The target was the PTS sugar transporter subunit IIB from Gammaproteobacteria: METRQLAVALLDALGGRHNLTRLRYCASRVRLALRDEALLDREKIARLGEIRALVAGAGGEHQLVLGPGKARPLYQQLVAAGGLERLVAEDR

The starting nanobody, numbered sequentially along its chain, was: QLQLVESGGGLVQAGGSMRLSCAASGFIDIGDVGWHRQAPGKQRELVAKIWLELPSYDDSVKGRFTISRDNTKNTVYLQMNSLKVEDTAVYYCAASDFIDRRGPPYWGQGTQVTVSS

Predicted starting complex, target first:
Amino acid sequence: METRQLAVALLDALGGRHNLTRLRYCASRVRLALRDEALLDREKIARLGEIRALVAGAGGEHQLVLGPGKARPLYQQLVAAGGLERLVAEDR
Amino acid sequence: QLQLVESGGGLVQAGGSMRLSCAASGFIDIGDVGWHRQAPGKQRELVAKIWLELPSYDDSVKGRFTISRDNTKNTVYLQMNSLKVEDTAVYYCAASDFIDRRGPPYWGQGTQVTVSS
């Protein structure tokens, strides 16, 4: 699916844009934190073929493992589709 | 302000087929859209839902019902085959605003499906 469509699907599976408290990326992963863990829908994420894995990081972080070159475009689309510019400014 | 309008219900003989439509006034191509039904004296129950292009079904309708969507028309369909008298119910379309994910799902007003023997 297109990266924007994937980003929107992930926002839904993560409990909506208000549930994200931190958003980062690295070479192959998008890294995030959630306000309410109960809103995380792991079964929806497991149905997304573009997501290789959902793994736990330090401090309650969640990591979406992606294919090579996929993390930055998805991060950008999550910010755009979710209106998450607040998280970008805070992280810089 | 998502509005949902169901159509396609009516009377059908057992063993027959019927297709329900759920037309949305807003953007539904990215959230859960589902069909629920409520038979007389019973609680409303989920029958089928679709997330993106990924359907899921209650066991009582697997192999008989097919949920699909047409994003160009903002419409979700429920194809019901091999209908049984026990499928008689009011069928409701439901969808959620998945970006904000606040509040209860949006519901249509329902469409009656009556299966006669």

All structures and binding effects here came from computation, not measurement.

Per the model, our first design, D29N+F98M+I99L+R102G, probably boosted affinity for the target. In the binder's CDR1, Asn29 gained a contact with target Val8, while Ile30 lost one. In CDR3, flexible Met98 added target Ala9 to the Val8 and Asp12 that phenylalanine had covered. Binder Leu99 reached target Leu11 and kept the backbone hydrogen bond to Arg17, while binder Gly102 gave up arginine's contact with target His18. A closer fit to the target's Val8 helix may have helped, though no single substitution could be credited. This design became the template.

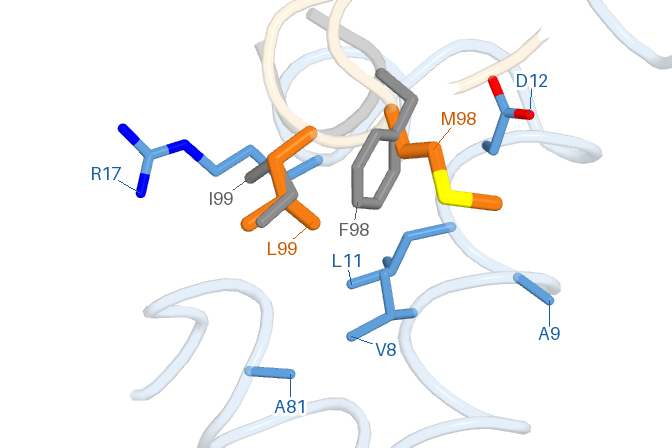
I99L+F98M beside target Val8, Ala9, Leu11, Asp12 and Arg17, with old side chains gray, new ones orange and target residues blue. These views use one predicted model apiece and draw its polar contacts as dashes; the text goes by what most predictions agree on, which may be fewer bonds.

In our computational screen, N29L+D32S+L52Q+M98D was predicted to weaken binding greatly. No reliable pose emerged, so we had only the old contacts to go on. Binder Asp32 had formed a salt bridge with target Lys44, and binder Leu52 had rested on target Ala9. Besides disturbing these, the design put a negative charge where binder Met98 had met target Val8, Ala9 and Asp12, plausibly a poor match for two nonpolar residues and an acid.

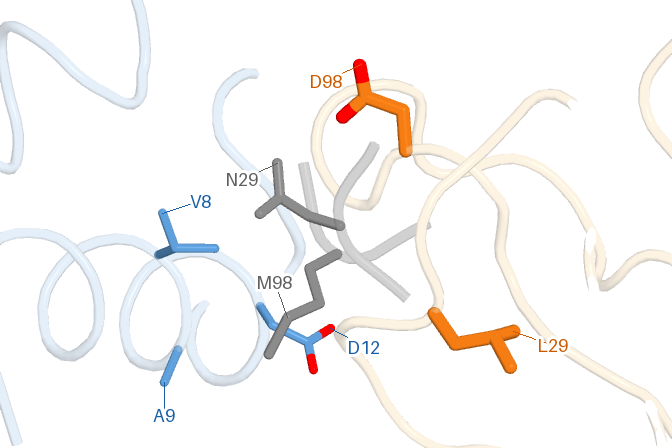
M98D+N29L laid onto the template's pose, near target Val8, Ala9 and Asp12.

E53G+R101T, applied to the same template, yielded a predicted looser binder. Binder position 53, in CDR2, had no steady contact before or after. Binder Thr101 hydrogen-bonded to target Asp12 but lacked arginine's salt bridge to it. CDR3 also lost its contact with target Leu11 and both its backbone bond and salt bridge to Arg17, which may explain the decline.

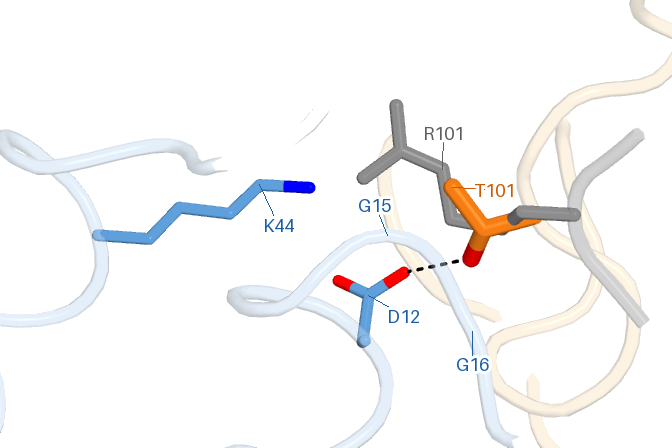
R101T with target Asp12, Gly15, Gly16 and Lys44.

Upon E53G+D100E, the complex was predicted to form less readily. The longer acid at binder position 100 kept the salt bridge to target Arg17, and position 53 still made no steady contact. Binder Leu52 slipped off target Ala9, perhaps because the neighboring glycine loosened CDR2, but the contacts explained little else.

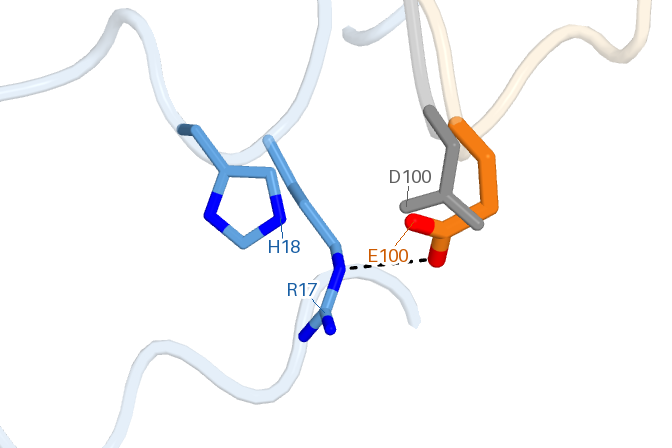
D100E with target Arg17 and His18.

Per the model, L99H+D100N probably lowered affinity. Binder His99 only grazed target His18, whereas leucine had engaged Leu11 and the Arg17 backbone. The binder's neutral Asn100 could not keep the salt bridge to that arginine. Binder Asn29 also left target Val8, and binder Met98 left target Ala9, suggesting a wider loosening.

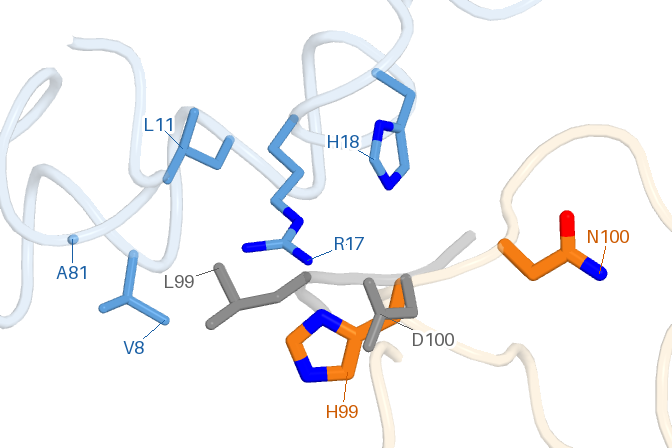
L99H+D100N with target Val8, Leu11, Arg17 and His18.

In our screen, P55T+R101T was predicted to strengthen binding greatly. Binder Thr55 dropped proline's faint contact with target Arg47. Binder Thr101 hydrogen-bonded to target Asp12 and nestled against Gly15 and Gly16, giving up a salt bridge but removing a positive charge near target Lys44. Binder Leu54 gained target Glu43 and Lys44, although binder Leu52 lost target Ala9, and binder Leu99 traded target Leu11 and the Arg17 backbone for Val8. Since R101T had fared worse alongside E53G, the gain seemed to depend on how CDR2 sat. This design became the template.

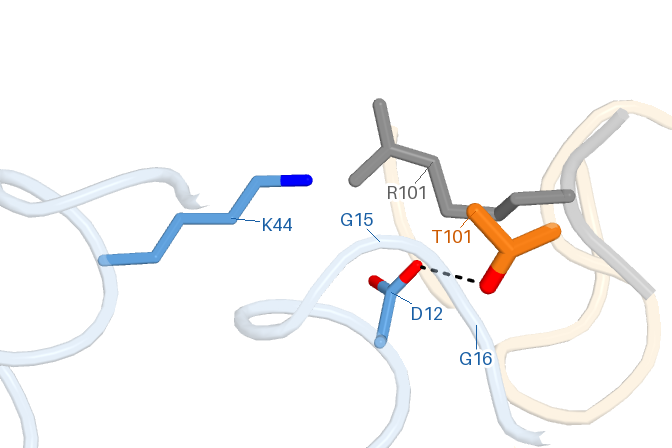
R101T beside target Asp12, Gly15, Gly16 and Lys44.

M98F+T101R, applied to this new template, yielded a far looser binder in the prediction. These returns to the starting residues left no trustworthy pose. A rigid ring may have spoiled binder Met98's fit over target Val8, Ala9 and Asp12, or arginine may have upset binder Thr101's fit at target Gly15 and Gly16.

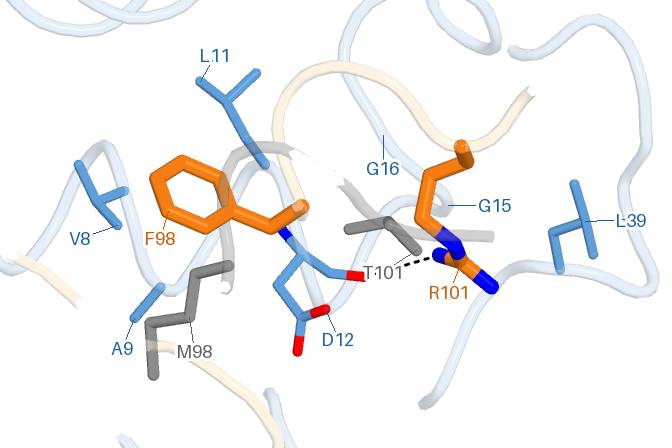
T101R+M98F with target Val8, Ala9, Asp12, Gly15 and Gly16.

Upon T55P+L99I+T101R+G102P, the modelled complex formed far less readily. Yet the binder gained polar contacts: Pro55 and Ile99 made backbone hydrogen bonds to target Arg47 and Arg17, and binder Asp100 and Arg101 made salt bridges to target Arg17 and Asp12. Binder Pro102 merely brushed target Gly15. However, Arg101 again sat near the target's positive Lys44, and binder Leu54 lost target Glu43 and Lys44. Those costs may have outweighed the added bonds.

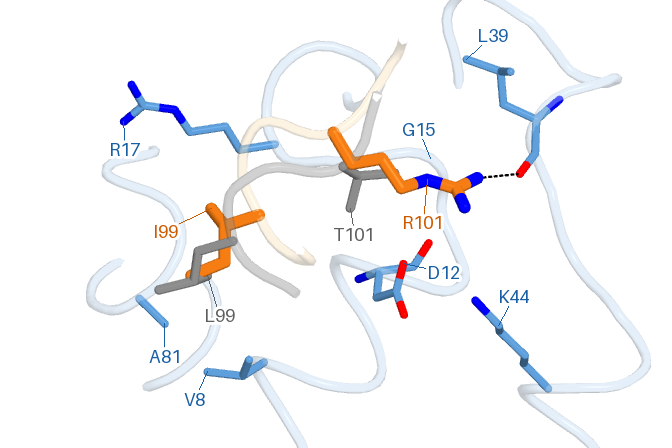
T101R+L99I with target Val8, Asp12, Gly15, Arg17 and Lys44.

Per the model, E53Y+L54R probably lowered affinity sharply, and the binder could not be placed with confidence. In the template, binder Glu53 had a backbone hydrogen bond with target Arg47, and binder Leu54 lay against target Glu43, Lys44 and Arg47. Leucine can pack along the carbon stems of such charged residues, whereas arginine may have been repelled by the two positive ones.

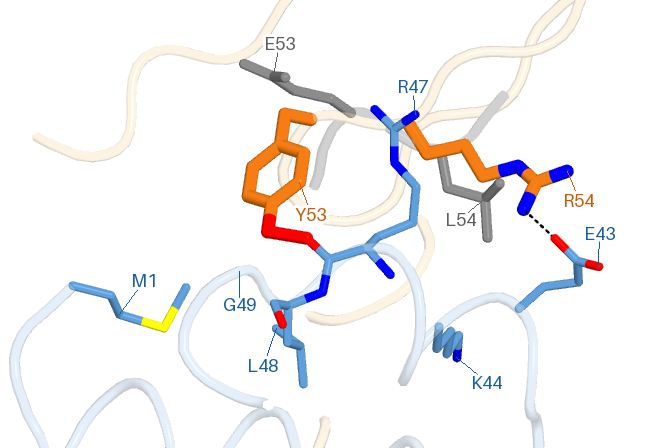
L54R+E53Y with target Glu43, Lys44, Arg47 and Leu48.

In our screen, N29D+M98F+L99I+T101R was predicted to weaken binding severely. All four substitutions restored starting residues, and the pose became uncertain. Binder Asn29, Met98 and Leu99 had all converged on target Val8, so the design may have disturbed that cluster along with binder Thr101's hydrogen bond to target Asp12.

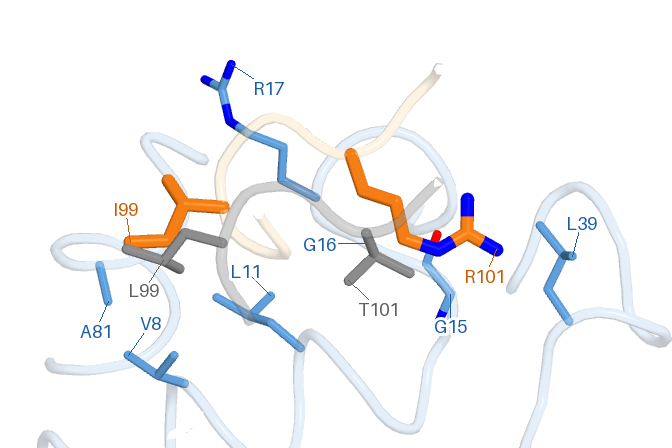
L99I+T101R with target Val8, Leu11, Gly15, Gly16 and Arg17.

N29D+L52F+L99I+T101I, applied to the template, yielded what was computed to be a much looser binder. The pose shifted, with binder Phe52 lying across target Gln5, Val8 and Ala9. Binder positions 29 and 99 let go of Val8, and binder Leu54 left target Glu43 and Lys44. Binder Ile101 still touched target Asp12 and Gly15 but had no hydroxyl to offer the acid. The new aromatic packing apparently could not repay these losses.

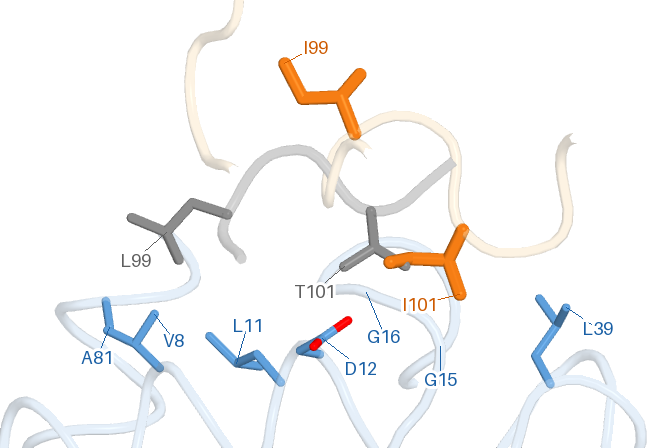
T101I+L99I with target Val8, Leu11, Asp12, Gly15 and Gly16.

Upon N29Q+G31Y+D32E+L99N, the complex was expected to form much less readily, and no dependable pose was found. Binder Gly31 had just skimmed target Asp12, so tyrosine may have lacked room. Lengthening binder Asp32 could have strained its salt bridge to target Lys44, and the substitutions at binder positions 29 and 99 altered two partners of target Val8.

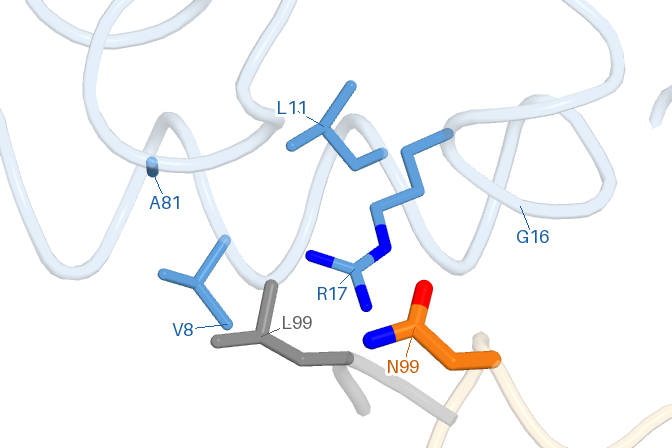
L99N laid onto the template's pose, near target Val8, Leu11 and Arg17.

Per the model, L52I+L99Q probably cut affinity steeply, again leaving the pose unresolved. Binder Leu52 had only light contact with target Met1 and Leu48, while binder Leu99 leaned on target Val8. A polar amide would suit that valine poorly, although isoleucine's branching near the CDR2 backbone could also have contributed.

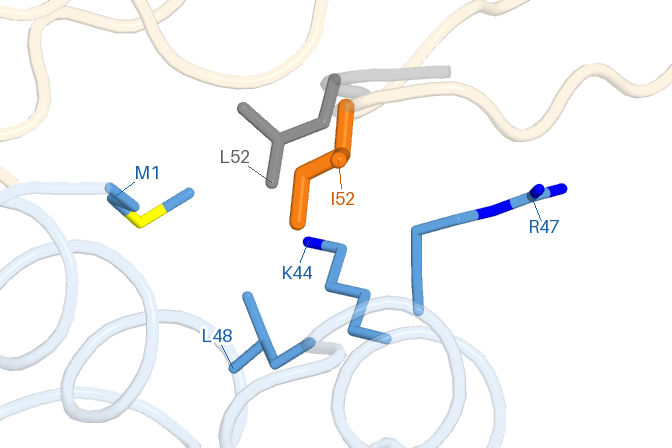
L52I laid onto the template's pose, near target Met1, Lys44, Arg47 and Leu48.

In our screen, N29D+E53D+S96D+T101R was predicted to weaken binding greatly. Binder Asp29, Asp53 and Arg101 formed salt bridges with target Arg4, Arg47 and Asp12, respectively, while binder Asp96 found no steady partner. Binder Leu54 lost target Lys44, and position 101 lost target Gly16. The contacts did not fully explain so large a drop, though exposed salt bridges often gain little because charges must shed water to pair.

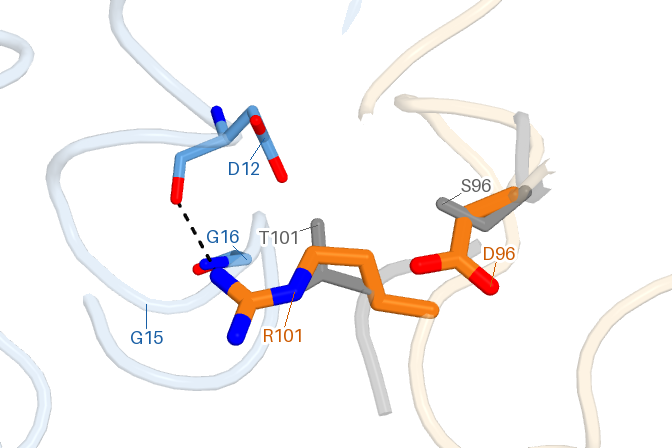
T101R+S96D with target Asp12, Gly15 and Gly16.

E53G+D100E, applied now to the template carrying Thr55 and Thr101, yielded a predicted tighter binder. Binder Gly53 only grazed target Arg47, where glutamate had made a backbone hydrogen bond, and neither acid at binder position 100 held a steady contact. The contacts did not explain the gain. The same pair had fared worse earlier, so its effect evidently depended on the surrounding sequence. This design became the template.

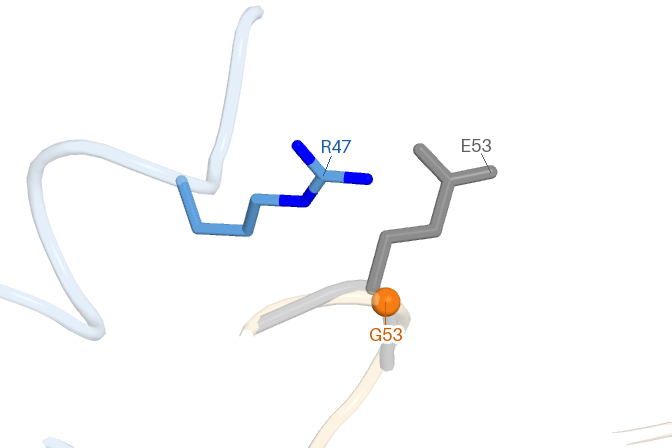
E53G with target Arg47.

Upon G31H+L52T, the modelled complex formed far less readily, with no convincing pose. Histidine added bulk where binder Gly31 had lain close to target Asp12. Binder Leu52 had a backbone hydrogen bond with target Arg47 in this template, and threonine may have favored a loop shape unsuited to it.

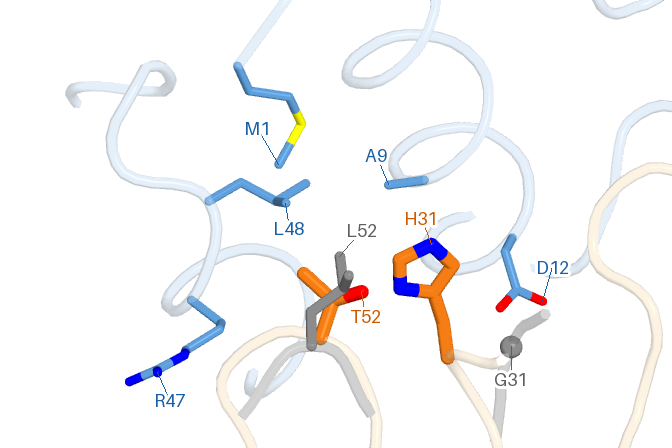
L52T+G31H laid onto the template's pose, near target Ala9, Asp12, Arg47 and Leu48.

Per the model, M98F+T101R probably lowered affinity greatly on this template too, and the pose was again uncertain. Binder Met98 and Thr101 had together covered target Val8, Ala9, Asp12, Gly15 and Gly16, a surface that the bulkier pair seemed to fit poorly.

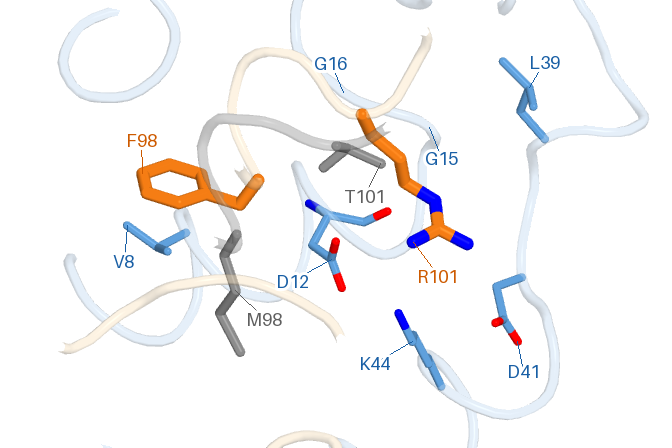
T101R+M98F with target Val8, Asp12, Gly15, Gly16 and Lys44.

The best design overall, predicted to bind far better than the start and with a confidently modelled interface, carried D29N+E53G+P55T+F98M+I99L+D100E+R101T+R102G: QLQLVESGGGLVQAGGSMRLSCAASGFINIGDVGWHRQAPGKQRELVAKIWLGLTSYDDSVKGRFTISRDNTKNTVYLQMNSLKVEDTAVYYCAASDMLETGGPPYWGQGTQVTVSS

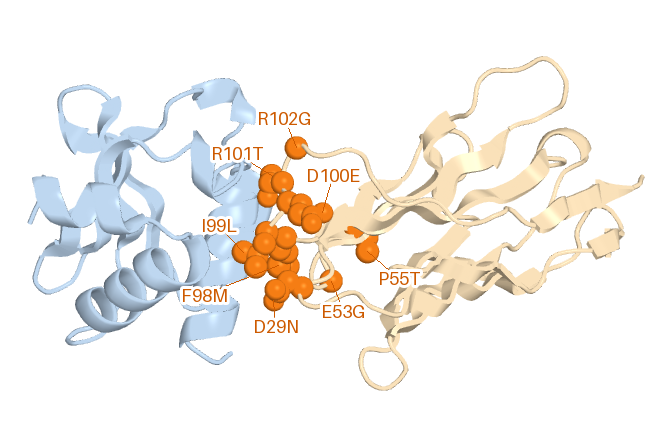
The whole final complex, with the target pale blue, the binder pale orange and side chains that differ from the start as orange spheres.

So what did this target want? The predictions favored a neutral Asn29 and nonpolar, nonaromatic Met98 and Leu99 on the binder, gathered around target Val8. At binder position 101, given a suitable CDR2, they favored a small threonine that hydrogen-bonded to target Asp12 and fitted against Gly15 and Gly16. They also favored keeping binder Leu54 along target Glu43, Lys44 and Arg47, binder Leu52 beside that arginine, and binder Asp32 paired with that lysine. Binder Trp51, never varied, lay against target Ala9, Lys44 and Leu48 and hydrogen-bonded to Asp12.

The predictions disfavored binders with bulk at position 31, replacements for Asp32 or Leu52, a positive charge at 54, an acid or a ring at 98, polar side chains at 99, or a return to arginine at 101. Because substitutions always came in groups, each of these preferences remained an inference. Overall, the predictions favored preserving close packing over adding salt bridges.